# Side-chain replacements in a nanobody against a RelE toxin

The target was the addiction module toxin RelE from the Microgenomates group.

Target sequence: MYKIVYYENDHGDVPVSDFLDKQNSKVQTKIIKHVSLLAKEGRNLRRPYADYLRDGMYELRVKFSPNEYRMLYFFFQRTDIVITHGFVKKTDQVPESEVLKALKYKLDYERRNKNEQRLLQK

Starting nanobody (numbered sequentially, not by an antibody scheme): EVQLVESGGGLVQPGGSLRLSCAASGFNFIIYSMSWVRQAPGKGLEWVSYISFDGDTTNYADSVKGRFTISRDNSKNTLYLQMNSLRAEDTASYYCARYSSSGKTLDVWGQGTLVTVSS

In silico complex, binder last:
């Protein structure tokens, strides 16, 4: 069982929350069912529910007709799954801009959380 | 506005039962893990119970294990605490609290509901 973490920037914005606010309750419920499955399966979750992208980033796949939704995530400290943001997929591949956004959030998260751990270890 | 509102507190005899509710509004309840925390009169805060965002993981303080059950109904945006076999030492104000998006801290608190266990 993994802990689900939602990325939050240094201003308190939570991109996952902003994304879910735009979706109706049925879509929100289905996305959260897939997030639950991800928490249980972790690295074992595979197609059709999840896939690897690059640079430590993964995609969680959710279909709710007529749309396909994606949540991008990465693993942190073996126990955490950090979900960076979500979007509606409109092309066959995850757009490069969405992968770059996720990588920016990943680097920000790792910087802020790795530094805290180093300070505590002194 | 982000709010948590507890209800269901009251006066109950030792050995009795009580169910607390916590109504959430103004945020996406379904993505957040939650806890119950209590404060006995004249004492500090004591963590009571935890539940994950989907309800699948629960944890309890040793003092309440086997007697209290945390649950949630995501369709109703409501957190519950079923309290059985109540004891005088369970007398406290009970607060529901939301974990931050990181899951490290409790960042939104209700106003509390008073539970008094007395003959």
């Amino acid at each position: 069982m993994y802990k689900i973490v939602y990325y939050e920037n240094d201003h308190g914005d939570v991109p996952v929350s902003d994304f879910l606010d735009k979706q109706n309750s049925k879509v929100q419920t289905k996305i959260i069912k897939h997030v639950s499955l991800l928490a249980k399966e972790g690295r074992n979750l595979r197609r059709p529910y999840a896939d690897y992208l690059r640079d430590g980033m993964y995609e969680l796949r959710v279909k709710f007709s007529p749309n396909e939704y994606r949540m991008l995530y990465f693993f942190f400290q073996r126990t955490d799954i950090v979900i960076t943001h979500g979007f509606v997929k409109k092309t066959d591949q995850v757009p490069e801009s969405e992968v770059l956004k996720a990588l920016k959030y990943k680097l920000d998260y790792e910087r802020r959380n790795k530094n805290e751990q180093r300070l505590l270890q002194k | 506005e982000v709010q948590l509102v507890e209800s269901g507190g009251g006066l109950v005899q030792p050995g009795g039962s009580l169910r607390l509710s916590c109504a959430a509004s103004g945020f996406n309840f379904i993505i957040y893990s939650m806890s119950w925390v209590r404060q006995a009169p004249g004492k500090g805060l004591e963590w009571v119970s935890y539940i994950s965002f989907d309800g699948d993981t629960t944890n309890y303080a040793d003092s309440v294990k086997g007697r209290f059950t945390i649950s949630r109904d995501n369709s109703k945006n409501t957190l519950y605490l079923q309290m059985n076999s109540l004891r005088a030492e369970d007398t406290a104000s009970y607060y529901c609290a939301r974990y931050s998006s990181s899951g490290k801290t409790l960042d939104v608190w209700g106003q509390g509901t008073l539970v008094t266990v007395s003959s």

Every structure here, and every gain, loss or tie in binding, was a computational prediction rather than a measurement.

## Design 1: valine in place of Ser101

With valine in place of Ser101 in CDR3, predicted binding stayed flat. The serine had hydrogen-bonded to the target's Glu8 and to the backbone of its Tyr6. Valine lost those bonds but packed against Tyr6, Glu8 and Val14, while binder Ser102 gained a backbone hydrogen bond to target Lys3. Those gains may have offset the lost bonds. The parent sequence was kept.

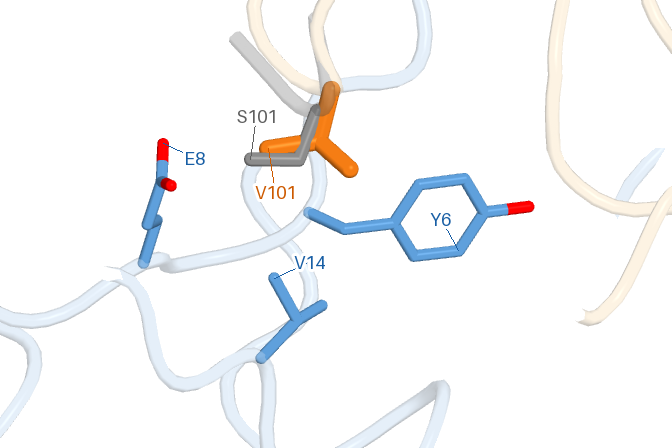
Valine in place of Ser101 near target Tyr6, Glu8 and Val14, with the old side chain gray, the new one orange and target residues blue. In every panel, a dashed line is a polar contact in that particular model; the text goes by what most predictions agree on, which may be fewer bonds.

## Design 2: threonine in place of Ser100

Threonine in place of Ser100 was predicted to bind about as well as the parent sequence. Neither residue at this CDR3 position kept up a contact with the target, so the extra methyl group apparently had little to work with. Binder Ser102 again picked up its bond to target Lys3, but the replacement was not retained.

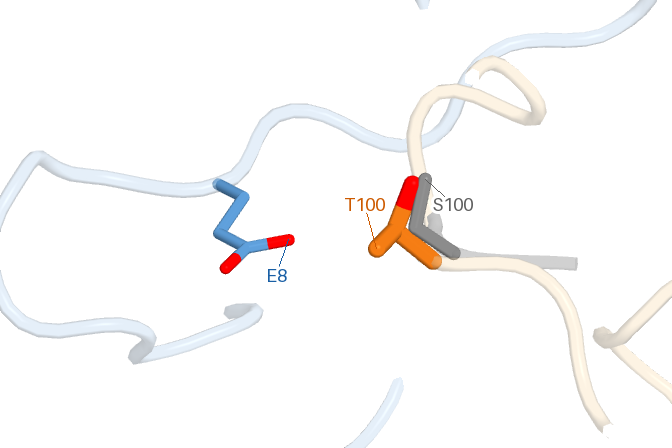
Threonine in place of Ser100, shown with target Glu8.

## Design 3: tyrosine in place of Ile30, glutamate in place of Asp54

Tyrosine in place of Ile30 (CDR1), together with glutamate in place of Asp54 (CDR2), was unfavorable for predicted binding. Ile30 had rested against the target's Gln28 and Ile32, and Asp54 had hydrogen-bonded to its Ser36. No reliable model of the new complex emerged. Both side chains were larger and could have crowded this helix, but neither could be blamed individually. Both were dropped.

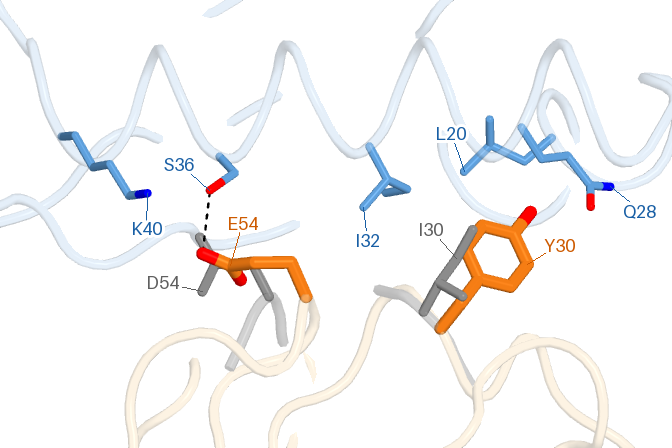
Tyrosine in place of Ile30 and glutamate in place of Asp54, with target Leu20, Gln28, Ile32, Ser36 and Lys40.

## Design 4: histidine in place of Ile31

For histidine in place of Ile31 in CDR1, computed binding went sharply down. Isoleucine had lain against the target's Tyr6 and Ser17, whereas the histidine design could not be placed with confidence. A flat, polar ring was plausibly a poor substitute for a branched hydrocarbon here, and isoleucine stayed.

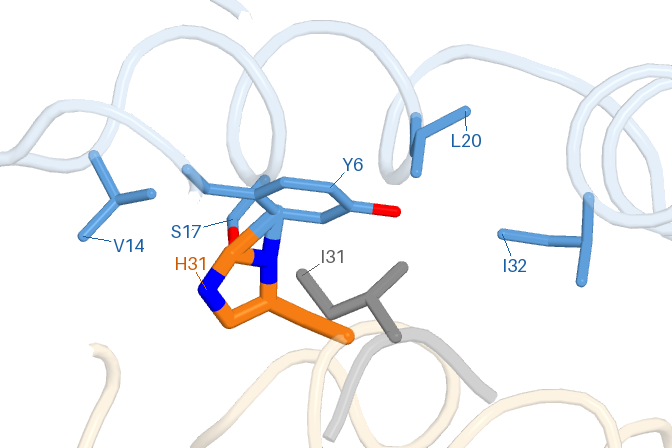
Histidine in place of Ile31, with target Tyr6, Val14, Ser17, Leu20 and Ile32.

## Design 5: threonine in place of Ser101

Threonine in place of Ser101 improved on the parent sequence in predicted binding. It preserved serine's hydrogen bonds to target Glu8 and the Tyr6 backbone, and added packing against Val14. Binder Ser102 also bonded to target Lys3. Threonine offers both serine's hydroxyl and valine's branched shape, which probably explained why it helped where valine had only tied. This design became the parent sequence.

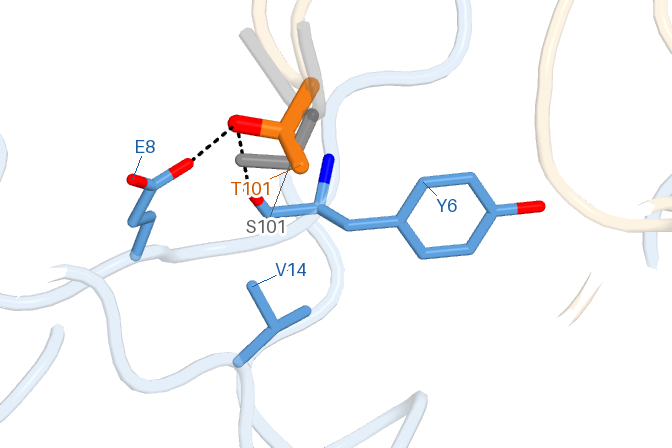
Threonine in place of Ser101, with target Tyr6, Glu8 and Val14.

## Design 6: threonine in place of Asn28

The modelled effect of threonine in place of Asn28, in CDR1, was favorable. Asparagine had hydrogen-bonded to the target's Asp21. Threonine kept that bond, formed another to Ser17, and packed against Ser17 and Leu20. A hydroxyl paired with a methyl group seemed to suit the mixed polar and greasy face of this helix. Thr28 was carried forward alongside Thr101.

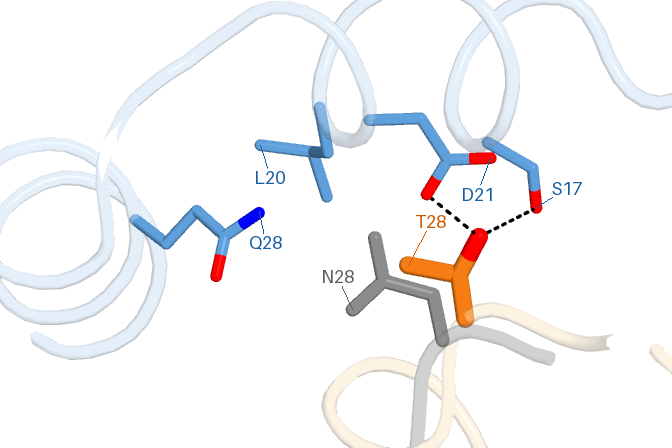
Threonine in place of Asn28, with target Ser17, Leu20, Asp21 and Gln28.

## Design 7: valine in place of Ile31

With valine in place of Ile31, predicted binding fell steeply. Valine still touched target Tyr6, but binder Thr101 stopped packing on that residue. Binder Thr28 also lost its hydrogen bond to target Ser17, though it gained packing on Asp21. Removing a single carbon appeared to disturb the fit of the neighbors, and the replacement was discarded.

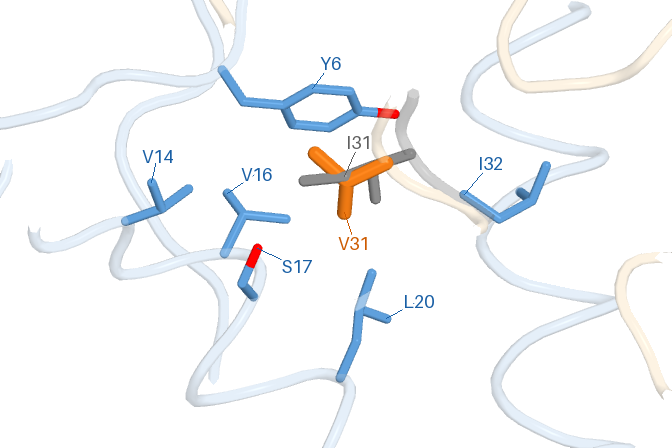
Valine in place of Ile31, with target Tyr6, Val14, Val16, Ser17, Leu20 and Ile32.

## Design 8: phenylalanine in place of Ser102

Phenylalanine in place of Ser102 was a large predicted step back from the parent sequence. This CDR3 residue gave up its backbone hydrogen bond to target Lys3 and leaned on target Tyr109 instead. Accommodating the ring may have pulled the loop away from the target's strand, at a cost the new contact did not repay. Serine was kept.

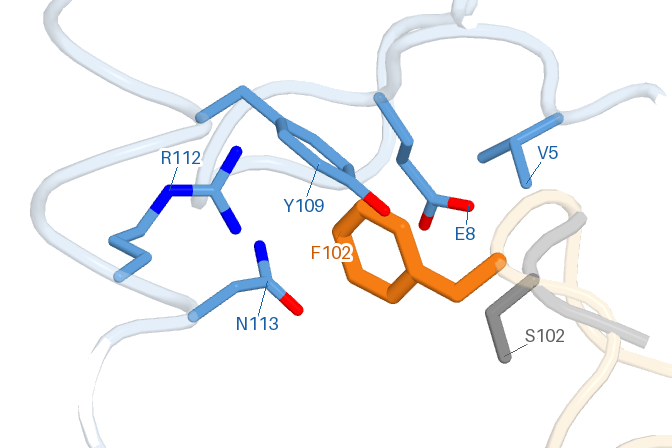
Phenylalanine in place of Ser102, with target Val5, Glu8, Tyr109, Arg112 and Asn113.

## Design 9: threonine in place of both Ile31 and Asp56

Threonine in place of both Ile31 and Asp56 was strongly unfavorable for computed binding. Thr31 still met target Tyr6, but binder Thr28 lost its bond to target Ser17, just as it had with valine at 31. In CDR2, the salt bridge from Asp56 to target Lys40 disappeared with nothing in exchange. The resemblance to design 7 cast suspicion on position 31, although this pair could not settle the matter. Neither replacement was kept.

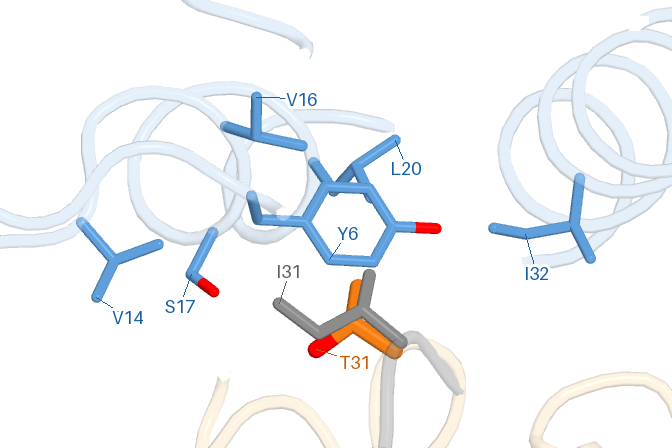
Threonine in place of Ile31, with target Tyr6, Val14, Val16, Ser17, Leu20 and Ile32.

## Design 10: lysine in place of Thr28

For lysine in place of Thr28, predicted binding held level. Lysine exchanged threonine's hydrogen bonds to target Ser17 and Asp21 for a salt bridge to Asp21 and a hydrogen bond to target Gln28. It still packed along Ser17 and Leu20, and binder Ile31 regained contact with Ser17. This looked like a different but equivalent way to engage the same helix. Threonine remained in the parent sequence.

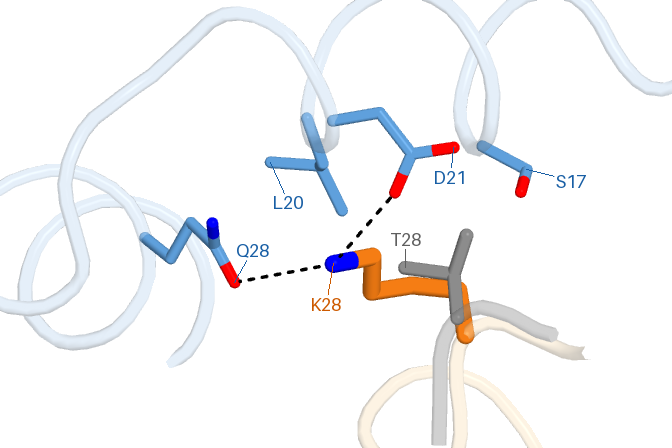
Lysine in place of Thr28, with target Ser17, Leu20, Asp21 and Gln28.

## Design 11: valine in place of Phe53

Valine in place of Phe53 in CDR2 fell far behind the parent sequence in modelled binding. The ring had spanned the target's Ile4, Ile32 and Val35, a hydrophobic patch between strand and helix, while valine reached only Ile32. Binder Thr28 also came off target Leu20, the salt bridge to target Lys40 broke, and Thr101 changed how it bonded to the target's Tyr6 backbone. Such scattered changes suggested that the ring anchored the whole binder, and it was kept.

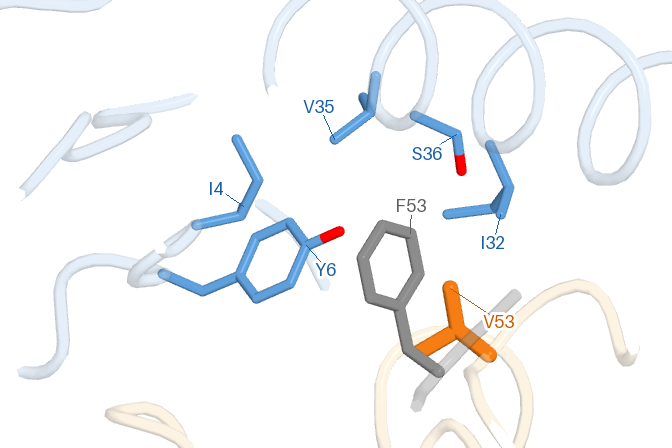
Valine in place of Phe53, with target Ile4, Tyr6, Ile32, Val35 and Ser36.

## Design 12: glycine in place of Asp56

Glycine in place of Asp56 was neutral for predicted binding. It removed the salt bridge to target Lys40 and made no lasting contact of its own. That ion pair therefore seemed to be worth little, as is common when water competes for both charges. This also pointed further toward position 31 as the problem in design 9. The parent sequence was unchanged.

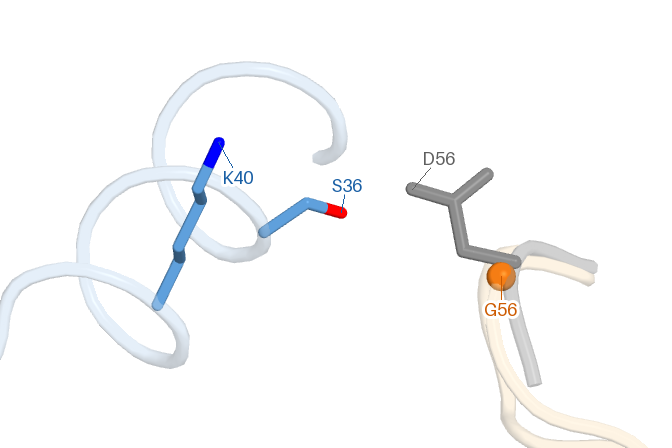
Glycine in place of Asp56, with target Ser36 and Lys40.

## Design 13: serine in place of both Thr57 and Thr101

With serine in place of both Thr57 and Thr101, computed binding dropped heavily. Thr57, in CDR2, had only grazed target Met1, and serine there made no persistent contact. Ser101 held on to target Glu8 but lost the bond to the Tyr6 backbone and the packing on Tyr6 and Val14. That agreed with the preference for threonine in design 5, though position 57 may have contributed too. Both threonines stayed.

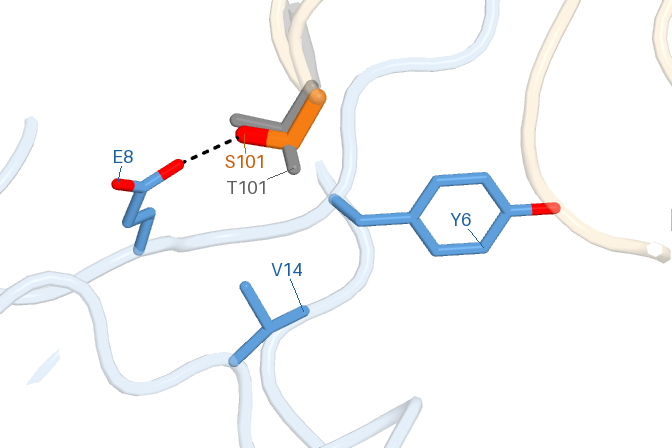
Serine in place of Thr101, with target Tyr6, Glu8 and Val14.

## Design 14: leucine in place of Tyr32

Leucine in place of Tyr32 in CDR1 was predicted to bind less well than the parent sequence. Tyrosine had only brushed the target's Val14 and Ser17, and leucine did not engage the target. Binder Thr101 even gained a backbone-to-backbone bond with target Tyr6. The contacts did not explain the decline, and tyrosine was retained.

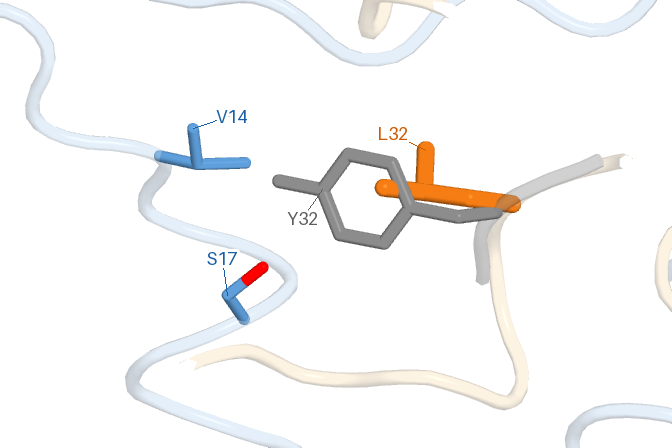
Leucine in place of Tyr32, with target Val14 and Ser17.

## Design 15: phenylalanine in place of Ile31

The predicted effect of phenylalanine in place of Ile31 was strongly unfavorable. Isoleucine had packed against target Tyr6, but the phenylalanine design gave no trustworthy binding arrangement. With both smaller and aromatic residues faring badly, the position appeared to need isoleucine's particular shape as well as its hydrophobicity. Ile31 stayed.

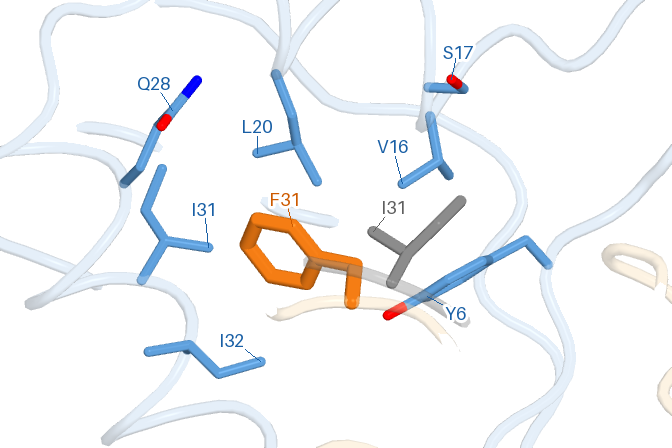
Phenylalanine in place of binder Ile31, with the target's Tyr6, Val16, Ser17, Leu20, Gln28, Ile31 and Ile32.

## Design 16: phenylalanine in place of Ile30

For phenylalanine in place of Ile30, modelled binding went down by a wide margin. The ring met the same target residues as isoleucine, namely Leu20, Gln28 and Ile32, and binder Phe53 gained contact with target Ser36. However, binder Thr28 lost both its bond to target Ser17 and its packing on Leu20. The added bulk probably displaced that neighbor, and the replacement was dropped.

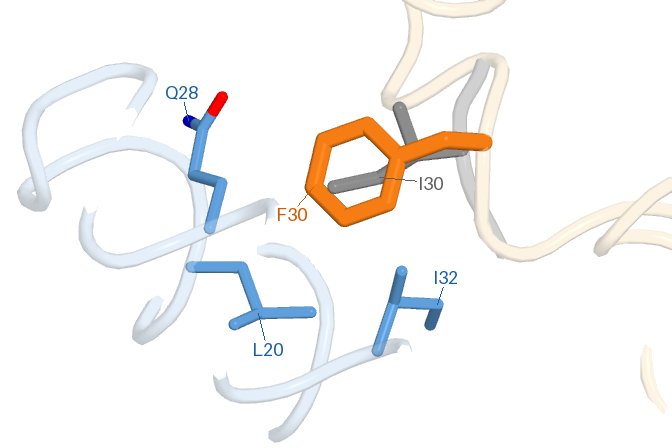
Phenylalanine in place of Ile30, with target Leu20, Gln28 and Ile32.

## Design 17: asparagine in place of Asp54, lysine in place of Thr101

Asparagine in place of Asp54, combined with lysine in place of Thr101, was a major predicted regression from the parent sequence. Asp54 had bonded to target Ser36, and Thr101 had engaged target Tyr6, Glu8 and Val14. The new complex was too uncertain to interpret. Either the lost charge at 54 or the long side chain at 101 could have been responsible, and neither was adopted.

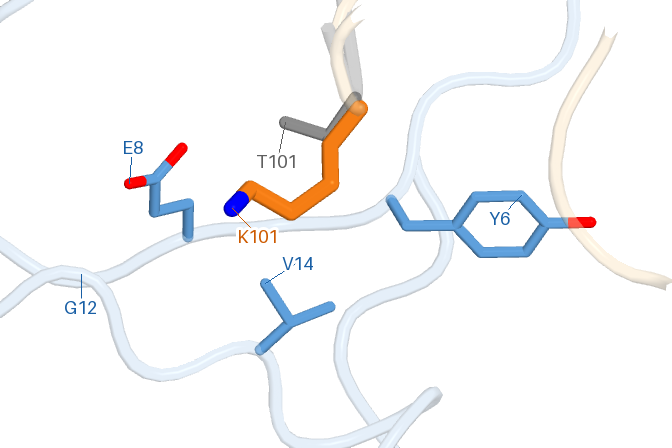
Lysine in place of Thr101, with target Tyr6, Glu8, Gly12 and Val14.

## Design 18: aspartate in place of Ser33, isoleucine in place of Asp56

Aspartate in place of Ser33, with isoleucine in place of Asp56, was favorable for predicted binding. Ser33 in CDR1 had made no regular contact, whereas aspartate formed a salt bridge with target Lys3. Ile56 gave up the bridge to target Lys40 and only skimmed Ser36. Binder Ser102 lost its bond to Lys3, and Thr101 its packing on target Tyr6. Since design 12 had shown the Lys40 bridge to be dispensable, the new ion pair was a plausible source of the gain, but neither replacement was tested alone. Both were carried forward.

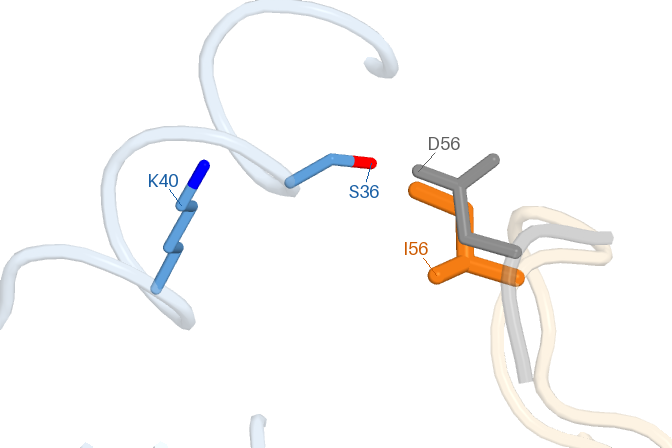
Isoleucine in place of Asp56, with target Ser36 and Lys40.

## The resulting nanobody

Design 18 was the best overall, carrying Thr28, Asp33, Ile56 and Thr101. Its interface was modelled with confidence, and it was predicted to bind far better than the starting nanobody.

Final sequence: EVQLVESGGGLVQPGGSLRLSCAASGFTFIIYDMSWVRQAPGKGLEWVSYISFDGITTNYADSVKGRFTISRDNSKNTLYLQMNSLRAEDTASYYCARYSTSGKTLDVWGQGTLVTVSS

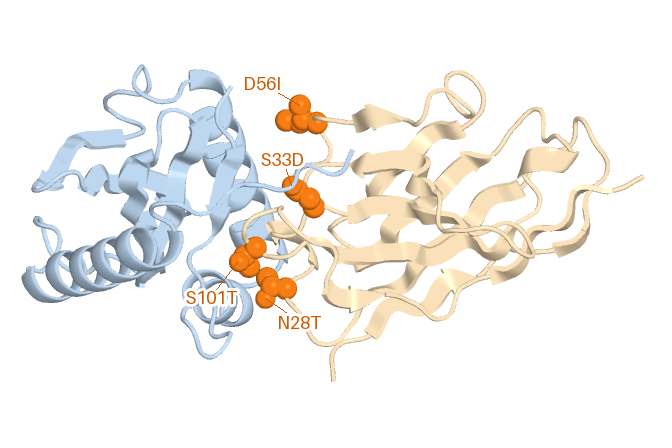
The whole final complex, with the target pale blue, the binder pale orange and side chains that differ from the start as orange spheres.

## What the predictions favored against this target

The predictions favored a closely fitted hydrophobic core. Binder Phe53 covered the target's Ile4, Ile32 and Val35, binder Ile30 sat against target Leu20, Gln28 and Ile32, and binder Ile31 met target Tyr6. Shrinking 53 to valine, putting an aromatic ring at 30, and every replacement tried at 31 all accompanied weaker predicted binding.

Around that core, the models preferred side chains that could both hydrogen-bond and pack. Threonine at 101 suited the target's Tyr6 backbone, Glu8 and Val14, while threonine or lysine at 28 suited its Ser17, Leu20 and Asp21. Asp54 held target Ser36, although it was never varied alone.

Charge pairs had to be judged individually. An aspartate at 33 facing target Lys3 was part of the best design, whereas the bridge from 56 to target Lys40 could be given up. The predictions also argued against a bulky ring at 102 and against trading Tyr32 for leucine, even though that tyrosine scarcely reached the target.